A lone glutamate sits among the leucines, methionines and glutamines of a helical site on our target, protein DGCR6 from Chelicerata. What should a nanobody offer a surface that mixes charge and grease like this?

Here is the target: MNNYLTHTGPLSRAGTSASSVGLSNVLPDDLAKKERLQQRHYALFSELQQMAKDVPLNCQQRLPYELLSSLANSLLDGTVFDIVRGLKDIQMMEEQGLMETRRNVVKSQADTKIELMRRQKEQKEALLSSGAQNVDFINMAQDREFKALDQMHKEELVRVDMKIITQLDQLVSEQQVVLEKAGVPGFFVTNSPMEISIQMQLLKFIARLADSALFTSPL

And here is the starting nanobody: EVQLVESGGGVVQPGRSLRLSCAASGFPLILPVMSWVRQAPGKGLEWIGDIRRRGSTKYNPSLKSLVTISRDDSTNTLYLQMNSLRAEDTAIYYCAKSTQFGFEDFDLWGKGTLVTVSS

This is the structural model for those sequences.
């Protein structure tokens, strides 16, 4: 228990606040704050070490204690938690928008196929009612038409999916830039799958810690 | 209806190969990171590997030579090929998805498919 009254009272009266660096006003509050910061750092570092033990061994080798300690230090004022929450919200919104766009393409394709099938049914019925006898020729022609539409739809979806992948990769790069500029240890712009995987583990750790009022409360 | 359904489990002899399937509905497999995870009797979850949006894969190093993860985007199906099966490969095998790199643990799991390796 820190039982010291670290605030020495009004020894630093009105004159001290304007004309002097009163160590008594700064030192007791500074020592208490430093102790709380050290306690939070140890708690954060301990939790990071525990979470790091649960990842695959090849990932553990890339999560040395020096990195985890630096990361714990960067988390002390809570600003990184706010940044990561914002990045998560933006990513969820972007993914939902891309998924909706893709869903609309699939729905439009389904509607086009339904209309084709309706037209083919009417065409076939009209030809058979007028005395046409070559059902196999009609069926083969309609099957070819449907397969051509289906192939065109498959090619369209490939193009849509490639755009989605590109946009999601850009989002990851943008997240890396934000975190790097914020000085968060372990984050930098990279296309290396292993480095991205490690960064994703670090984000998972940060997000889990952000769920705790212990680490997000003001000091 | 967002769901994952594993299939292809069963009883298999040691040394044989087995391919598991995971059919996804309600979302395209290209968006999330898709993973295979297993749980042997009396043990915790063991990550097998994952596949990402561009098709790159990562594996648990202890299993890397024995397993292959692949995805068929046209059928929206994830696969796990397992070779040279051993009794210790007996487990419930799950597929799972994440919506984000690293922000969430797996947010959707299949019900699992039991693989029993026994003579």
């Amino acid at each position: 228990m820190n039982n010291y009254l670290t605030h020495t009272g009004p020894l630093s009266r009105a004159g001290t606040s304007a004309s002097s660096v009163g160590l008594s006003n700064v030192l007791p509050d500074d020592l208490a704050k430093k102790e709380r910061l050290q306690q939070r750092h140890y708690a954060l570092f301990s939790e990071l070490q525990q979470m790091a033990k649960d990842v695959p061994l090849n990932c553990q080798q890339r999560l040395p204690y020096e990195l985890l300690s630096s990361l714990a230090n960067s988390l002390l004022d809570g600003t990184v938690f706010d940044i990561v929450r914002g990045l998560k919200d933006i990513q969820m919104m972007e993914e939902q928008g891309l998924m909706e766009t893709r869903r609309n393409v699939v729905k439009s394709q389904a509607d086009t196929k339904i209309e084709l099938m309706r037209r083919q049914k009417e065409q076939k019925e009209a030809l058979l009612s007028s005395g046409a006898q070559n059902v196999d020729f009609i069926n083969m022609a309609q099957d070819r038409e449907f397969k051509a539409l289906d192939q065109m739809h498959k090619e369209e979806l490939v193009r849509v999916d490639m755009k989605i992948i590109t946009q999601l990769d850009q989002l990851v790069s943008e997240q890396q830039v934000v975190l790097e500029k914020a000085g968060v240890p372990g984050f930098f712009v990279t296309n290396s799958p292993m480095e991205i995987s490690i960064q994703m583990q670090l984000l998972k750790f940060i997000a889990r810690l952000a769920d705790s009022a212990l680490f997000t409360s003001p000091l | 209806e967002v769901q994952l359904v594993e299939s292809g489990g069963g009883v298999v002899q040691p040394g044989r190969s087995l391919r598991l399937s995971c059919a996804a509905s309600g979302f395209p497999l290209i968006l999330p990171v898709m993973s295979w995870v297993r749980q042997a009797p009396g043990k915790g979850l063991e990550w097998i590997g994952d596949i990402r949006r561009r098709g790159s894969t990562k594996y648990n190093p202890s299993l890397k030579s024995l397993v292959t993860i692949s995805r068929d985007d046209s059928t929206n199906t994830l696969y796990l090929q397992m070779n040279s099966l051993r009794a210790e490969d007996t487990a419930i095998y799950y597929c799972a998805k994440s919506t984000q790199f690293g922000f969430e643990d797996f947010d959707l799991w299949g019900k699992g498919t039991l693989v029993t390796v026994s003579s």

Every structure and outcome we discuss is inferred from a computed prediction of the interface, and none is measured. Each round mutates the current lead, the best design so far, and only an improvement is carried forward. Residues are numbered sequentially along each chain, with no antibody numbering scheme.

## Round 1: Positions 54, 99 and 100

Q: We make R54N in the binder's CDR2 loop, with T99Q and Q100L in CDR3. The starting design has no reliable pose, so the old contacts are unknown. What are these mutations likely to do to binding?

A: Likely diminish it, so the start remains the current lead. The variant cannot be placed reliably either, leaving no contacts to explain why.

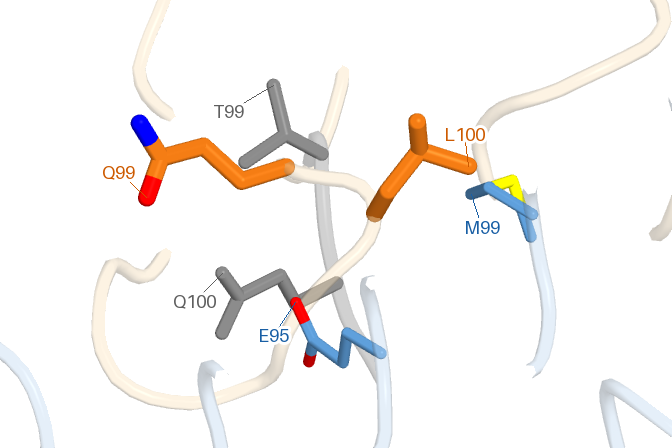
Q100L and T99Q near target E95 and M99, with the old binder laid onto the new pose, old side chains gray, new ones orange and target residues blue. Each close-up shows one of several predicted models, with close polar atoms joined by dashes; only those that persist from model to model count as bonds in the text.

## Round 2: Position 100

Q: Now take Q100L alone, with the glutamine's contacts still unknown. Is the nanobody predicted to be a worse binder than the current lead?

A: No, it is predicted to bind better, and we keep L100. A credible pose appears, with the leucine against target E95, M99 and L168 and a backbone hydrogen bond to E95. A nonpolar side chain probably suits this partly greasy patch. By inference, R54N, T99Q or both hold back the previous variant.

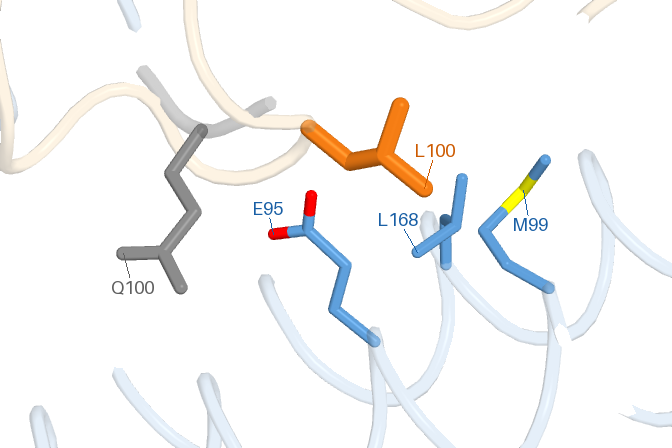
Q100L beside target E95, M99 and L168, with the old binder laid onto the new pose.

## Round 3: Position 99

Q: In CDR3, T99 only grazes target E95. Do we expect the T99K variant to hold onto the target as well as before?

A: Yes, and even better in the prediction, so K99 stays. Lysine may complement the glutamate's negative charge, but it too only grazes E95, and binder F101 loses its packing there. The contacts don't explain the gain.

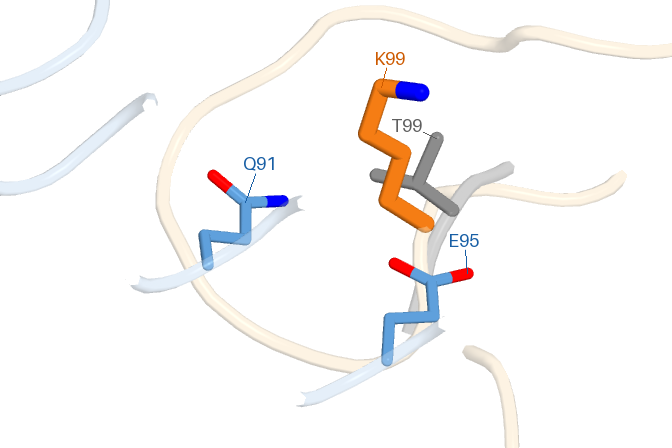
T99K near target Q91 and E95.

## Round 4: Positions 31 and 32

Q: In CDR1, L31 rests on target I164 and I165, while P32 has no consistent partner. What are L31A and P32Y likely to do to binding?

A: Likely enhance it, and both go forward. A31 makes little contact, but Y32 hydrogen-bonds to target E95 and lies against E95, M99 and L168. The pose shifts, bringing binder P28 onto target M99 and L100 onto target V172, while R54 loses its salt bridge to target D169. Tyrosine's ring and hydroxyl plausibly suit this mixed surface, though we cannot separate the two mutations.

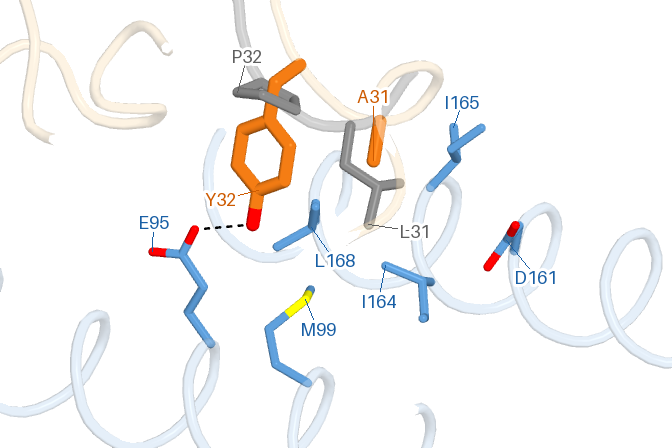
L31A and P32Y among target E95, M99, I164, I165 and L168.

## Round 5: Positions 28 and 105

Q: P28 in CDR1 nestles against target M99, R102 and D161, and D105 in CDR3 forms a salt bridge with target K204. After P28T and D105F, do we predict a worse binder?

A: Yes, it is predicted to bind far worse, and we keep neither. No trustworthy pose remains. Two separate contact points change at once, so either mutation could be responsible.

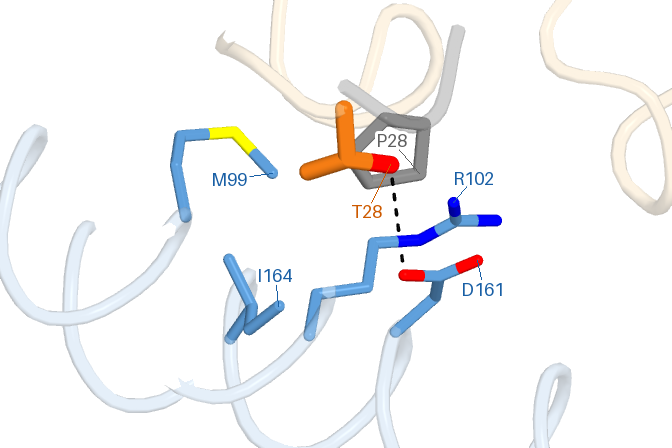
P28T with target M99, R102, D161 and I164.

## Round 6: Positions 28, 58 and 105

Q: Take P28T and D105F again and add K58N in CDR2, where the lysine has no lasting target contact. Is this variant expected to hold on as well as the current lead?

A: No, its predicted hold is far weaker, and the lead stands. The pose is again uncertain, and K58N shows no sign of rescuing the pair.

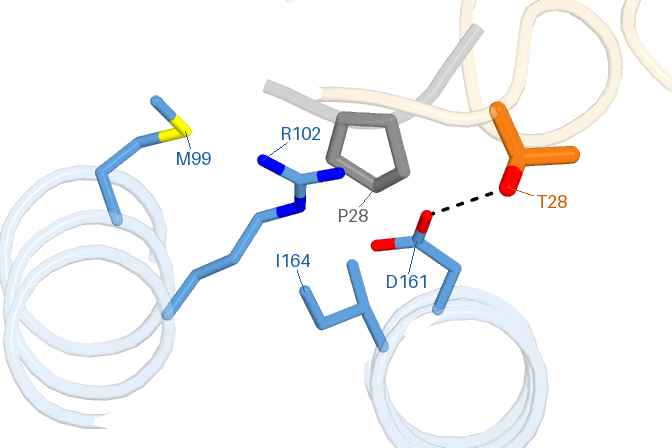
P28T in the triple mutant, near target M99, R102 and D161.

## Round 7: Position 28

Q: Suppose we change only the proline that meets target M99, R102 and D161. What's P28S likely to do to binding?

A: Likely diminish it sharply, so P28 stays. Serine still meets R102 and even hydrogen-bonds to D161, but it loses M99, and binder Y32 loses its hydrogen bond to target E95. Proline's rigid, nonpolar ring probably supplies packing while holding CDR1 in shape.

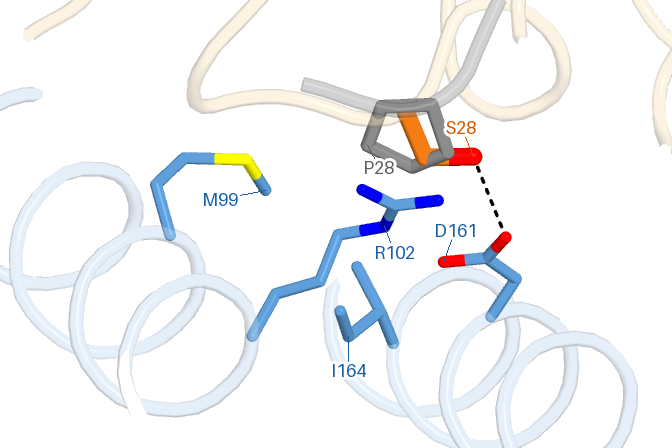
P28S facing target M99, R102, D161 and I164.

## Round 8: Position 105

Q: Binder D105 lies against target K204 and pairs with its charge. Is the nanobody a worse predicted binder after D105T?

A: Yes, it is expected to bind worse, and the mutation is dropped. Threonine hydrogen-bonds to K204, but the salt bridge and packing are gone. This small side chain seems to offer too little in exchange.

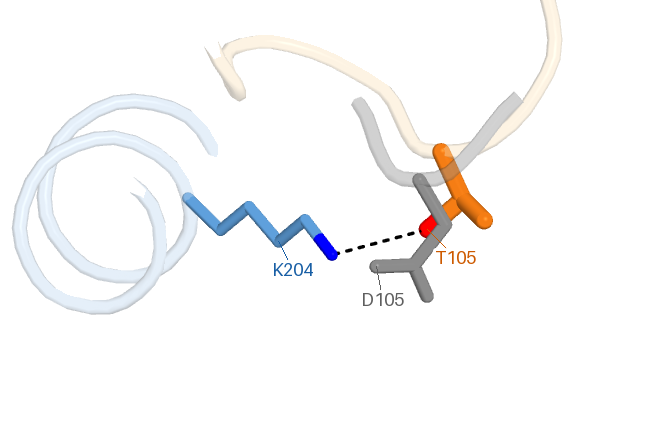
D105T next to target K204.

## Round 9: Positions 32, 53 and 105

Q: Binder Y32 hydrogen-bonds to target E95, R53 in CDR2 pairs with target D169, and D105 pairs with target K204. With Y32F, R53E and D105A, should the variant hold on as well as before?

A: No, it is predicted to hold on far less well, and we discard all three. Without a dependable pose, we have only chemistry to go on. Each mutation removes a polar interaction, and E53 might repel D169, but we cannot apportion the blame.

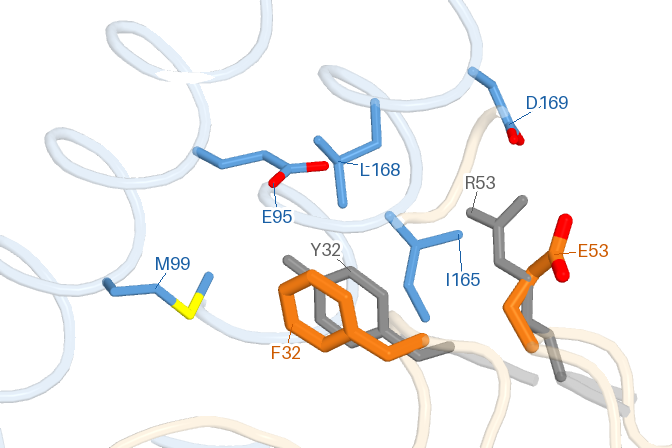
Y32F and R53E near target E95, M99, I165 and D169.

## Round 10: Positions 101 and 105

Q: In CDR3, F101 contacts target Q91, L171, V172 and Q175, while D105 still pairs with target K204. What are F101Y and D105F likely to do to binding?

A: Likely enhance it, and both join the lead. Y101 spreads across target V172, Q175, Q176, I196, Q199, M200 and L203, with a hydrogen bond to Q199 and a backbone one to Q91. F105 trades the salt bridge for packing against target M200, Q201 and K204. Broader burial may explain the gain, though neither mutation is isolated. Since F105 can belong to an improved design, P28T looks the likelier culprit in rounds 5 and 6.

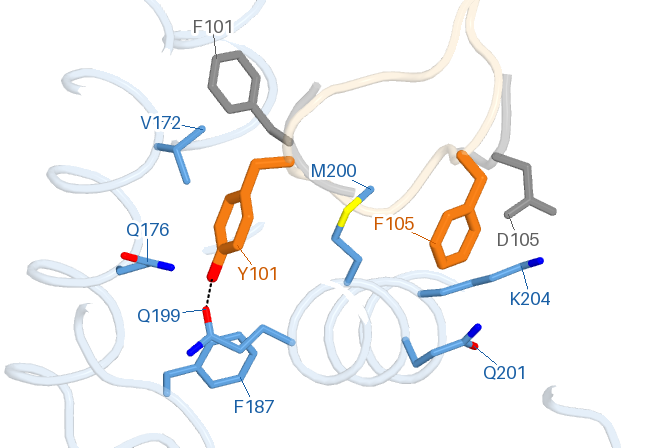
F101Y and D105F among target V172, Q176, Q199, M200, Q201 and K204.

## Round 11: Position 27

Q: F27 in CDR1 leans on target M99. Does F27Y give a worse predicted binder than the current lead?

A: No, it is predicted to bind about the same, so F27 remains. Tyrosine leans on M99 too, and binder I30 picks up target I165. The ring presumably does the work, with the hydroxyl adding little.

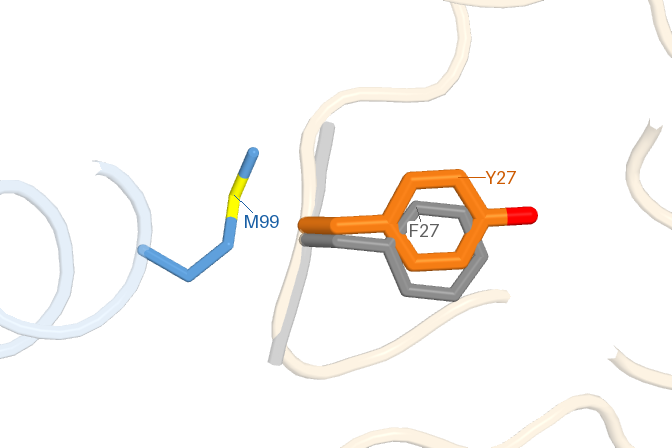
F27Y beside target M99.

## Round 12: Positions 31, 53 and 58

Q: Binder A31 skims target I164, I165 and L168. R53 bonds to target D169 and the backbone of I165, while K58 has no regular partner. Do we expect the A31M, R53L and K58Y variant to hold on as well as before?

A: Yes, and its modelled hold is even better, so all three are kept. M31 reaches target M99, I164 and L168, L53 covers I165 and L168, and Y58 meets target P193, as binder R52 now does. Nonpolar packing appears to outweigh the lost salt bridge, but the credit belongs to the group.

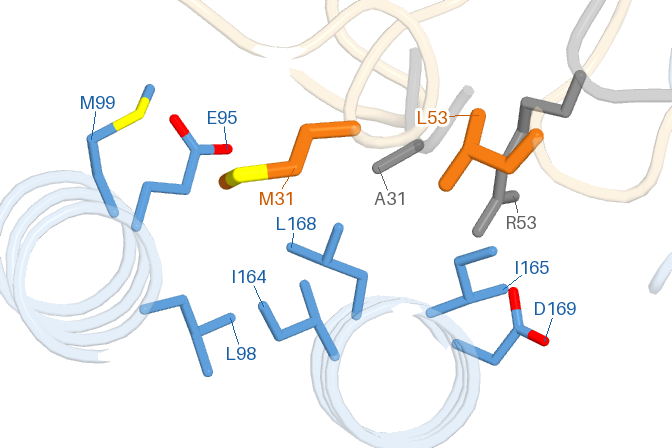
A31M and R53L by target M99, I164, I165, L168 and D169.

## Round 13: Position 28 again

Q: In this lead, binder P28 sits against target M99 and R102. What's P28S likely to do to binding now?

A: Likely diminish it greatly, so we retain proline. Serine merely brushes R102, and binder Y32, R52 and F105 lose their packing with target M99, P193 and Q201, respectively. Such scattered losses suggest that the proline helps seat the whole nanobody.

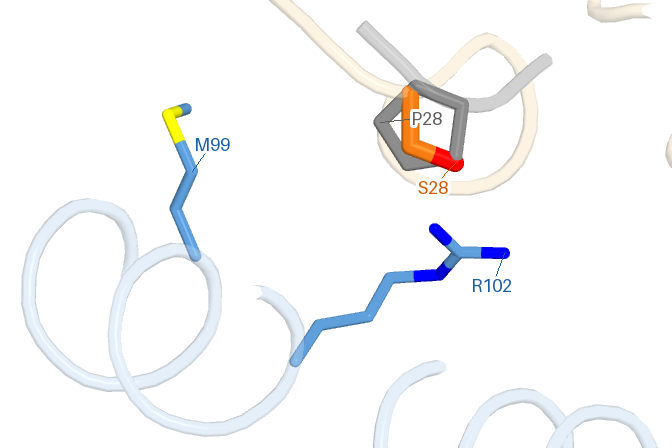
P28S near target M99 and R102.

## Round 14: Position 58

Q: Binder Y58 rests on target P193. Should we expect a worse binder after Y58L?

A: No, computed binding is about the same, and Y58 stays. Leucine hardly reaches P193, and binder K99 loses its packing with target E95. Apparently neither contact is decisive here.

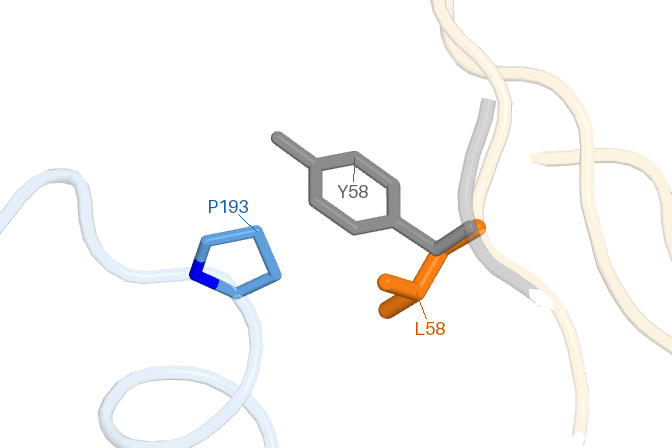
Y58L beside target P193.

## Round 15: Position 102

Q: G102 in CDR3 makes only glancing contact with target Q91, M200 and L203. Is the G102V variant predicted to hold on as well as before?

A: No, its expected hold is far weaker, so glycine remains. Valine also makes only glancing contact, while binder F103 and F105 gain packing with target A207 and K204. Those contacts don't account for the loss. Perhaps the loop needs a backbone shape that glycine adopts easily and branched valine resists.

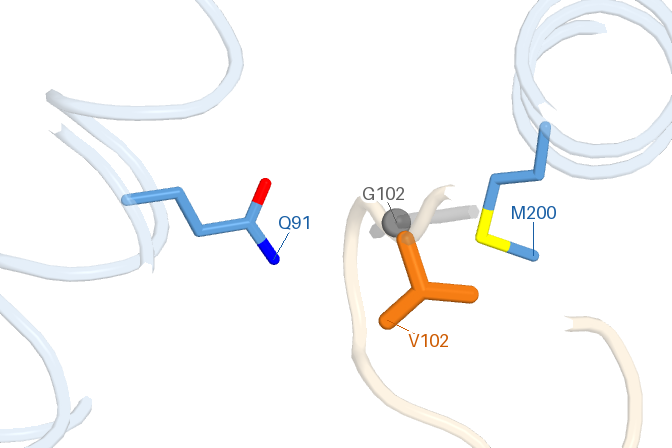
G102V near target Q91 and M200.

## Round 16: Position 101

Q: Binder Y101 lies among target V172, Q175, Q176, I196, Q199 and L203, and hydrogen-bonds to Q199. What's Y101L likely to do to binding?

A: Likely enhance it, and L101 is carried forward. Leucine gives up that hydrogen bond, keeps the backbone bond to target Q91, and fits against V172, Q176, Q199, M200 and L203. Binder Y32 also regains its bond to target E95. A compact hydrophobic side chain may let the neighboring loops settle better.

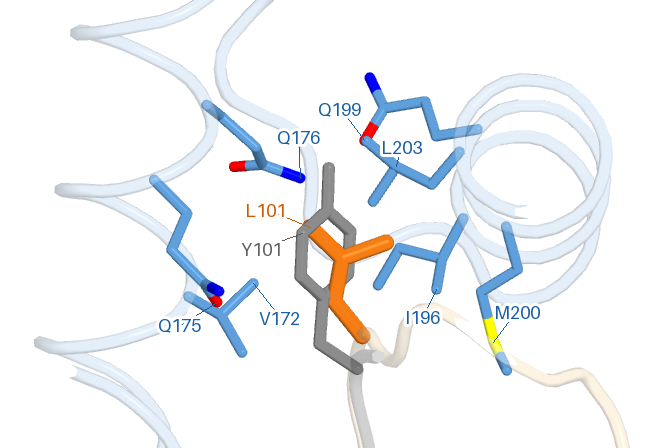
Y101L among target V172, Q176, Q199, M200 and L203.

## Round 17: Position 100 again

Q: Next door, binder L100 presses on target V172. Is the nanobody predicted to be a worse binder after L100F?

A: Yes, modelled binding is far worse, and we stay with leucine. Phenylalanine still meets V172, but binder L101 changes partners and loses its backbone hydrogen bond to target Q91. The bulkier ring probably pushes its neighbor out of position.

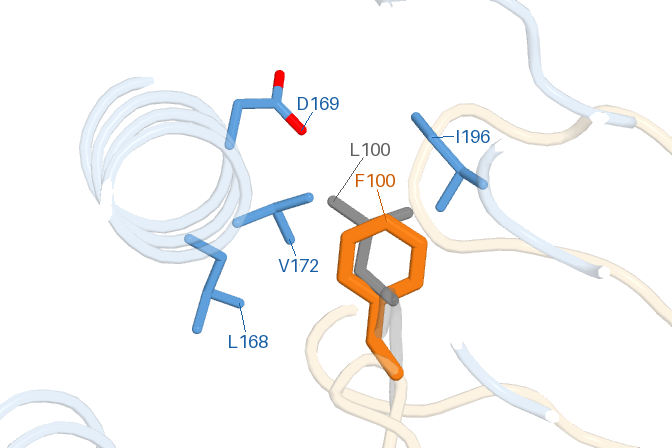
L100F with target L168, D169, V172 and I196.

## Round 18: Positions 52 and 103

Q: R52 in CDR2 touches target P193, and F103 in CDR3 covers target V84, L87, K88, Q91 and L203. With R52W and F103Y, should the variant hold on as well as before?

A: No, it is predicted to hold on less well, so neither is kept. W52 meets target P193 and I196. Y103 moves into the patch that binder L101 occupies in the lead, hydrogen-bonding to target Q176 and Q199, while binder M31, Y32 and K99 lose packing. The hydroxyl may favor a rearranged loop, but the tryptophan could also contribute.

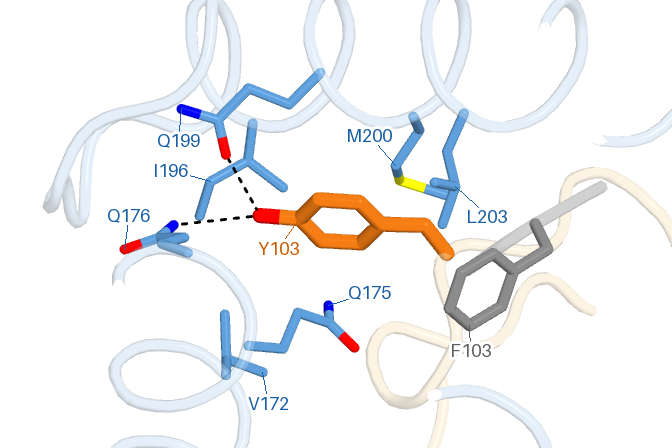
F103Y among target V172, Q175, Q176, Q199, M200 and L203.

## What this target wants

The best design is the lead from round 16, predicted to bind far better than the start and with a confidently modelled interface. Relative to the start, it carries L31M, P32Y, R53L, K58Y, T99K, Q100L, F101L and D105F.

Here is its sequence: EVQLVESGGGVVQPGRSLRLSCAASGFPLIMYVMSWVRQAPGKGLEWIGDIRLRGSTYYNPSLKSLVTISRDDSTNTLYLQMNSLRAEDTAIYYCAKSKLLGFEFFDLWGKGTLVTVSS

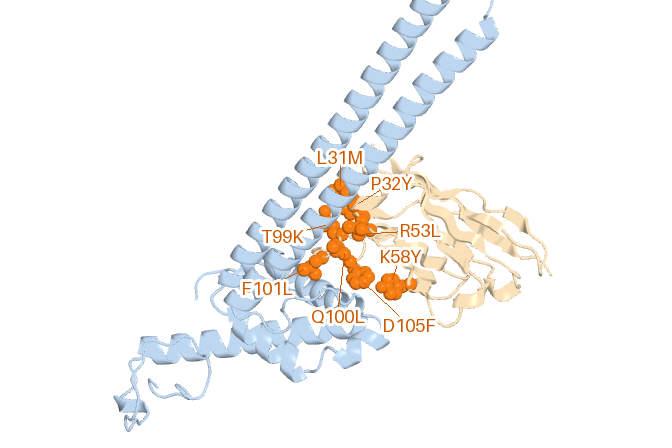
The whole final complex, with the target pale blue, the binder pale orange and side chains that differ from the start as orange spheres.

The predictions favor a largely hydrophobic CDR3 whose side chains are the right size. That means leucine at 100 against target V172, and leucine at 101 against V172, M200 and L203 with a backbone bond to Q91. Glycine follows at 102, then phenylalanine at 103 on target V84, L87 and K88, and another at 105 on M200 and Q201.

Around the target's glutamate, E95, they favor polar partners that can also pack: binder K99 supplies a salt bridge in the final model, and Y32 a hydrogen bond. Nearby, they favor proline at binder position 28, against target R102, and nonpolar M31 and L53 over target I164, I165 and L168, with binder R54 pairing with target D169. The support for binder M31, Y32, L53 and F105 comes from combined mutations, so their individual value is less certain.

Binder positions 27 and 58 tolerate the substitutions tried. What the predictions disfavor is a small polar residue at 28, threonine at 105, phenylalanine at 100 and valine at 102. A new hydrogen bond is not enough to recommend a mutation here, so ask what packing and loop shape it costs.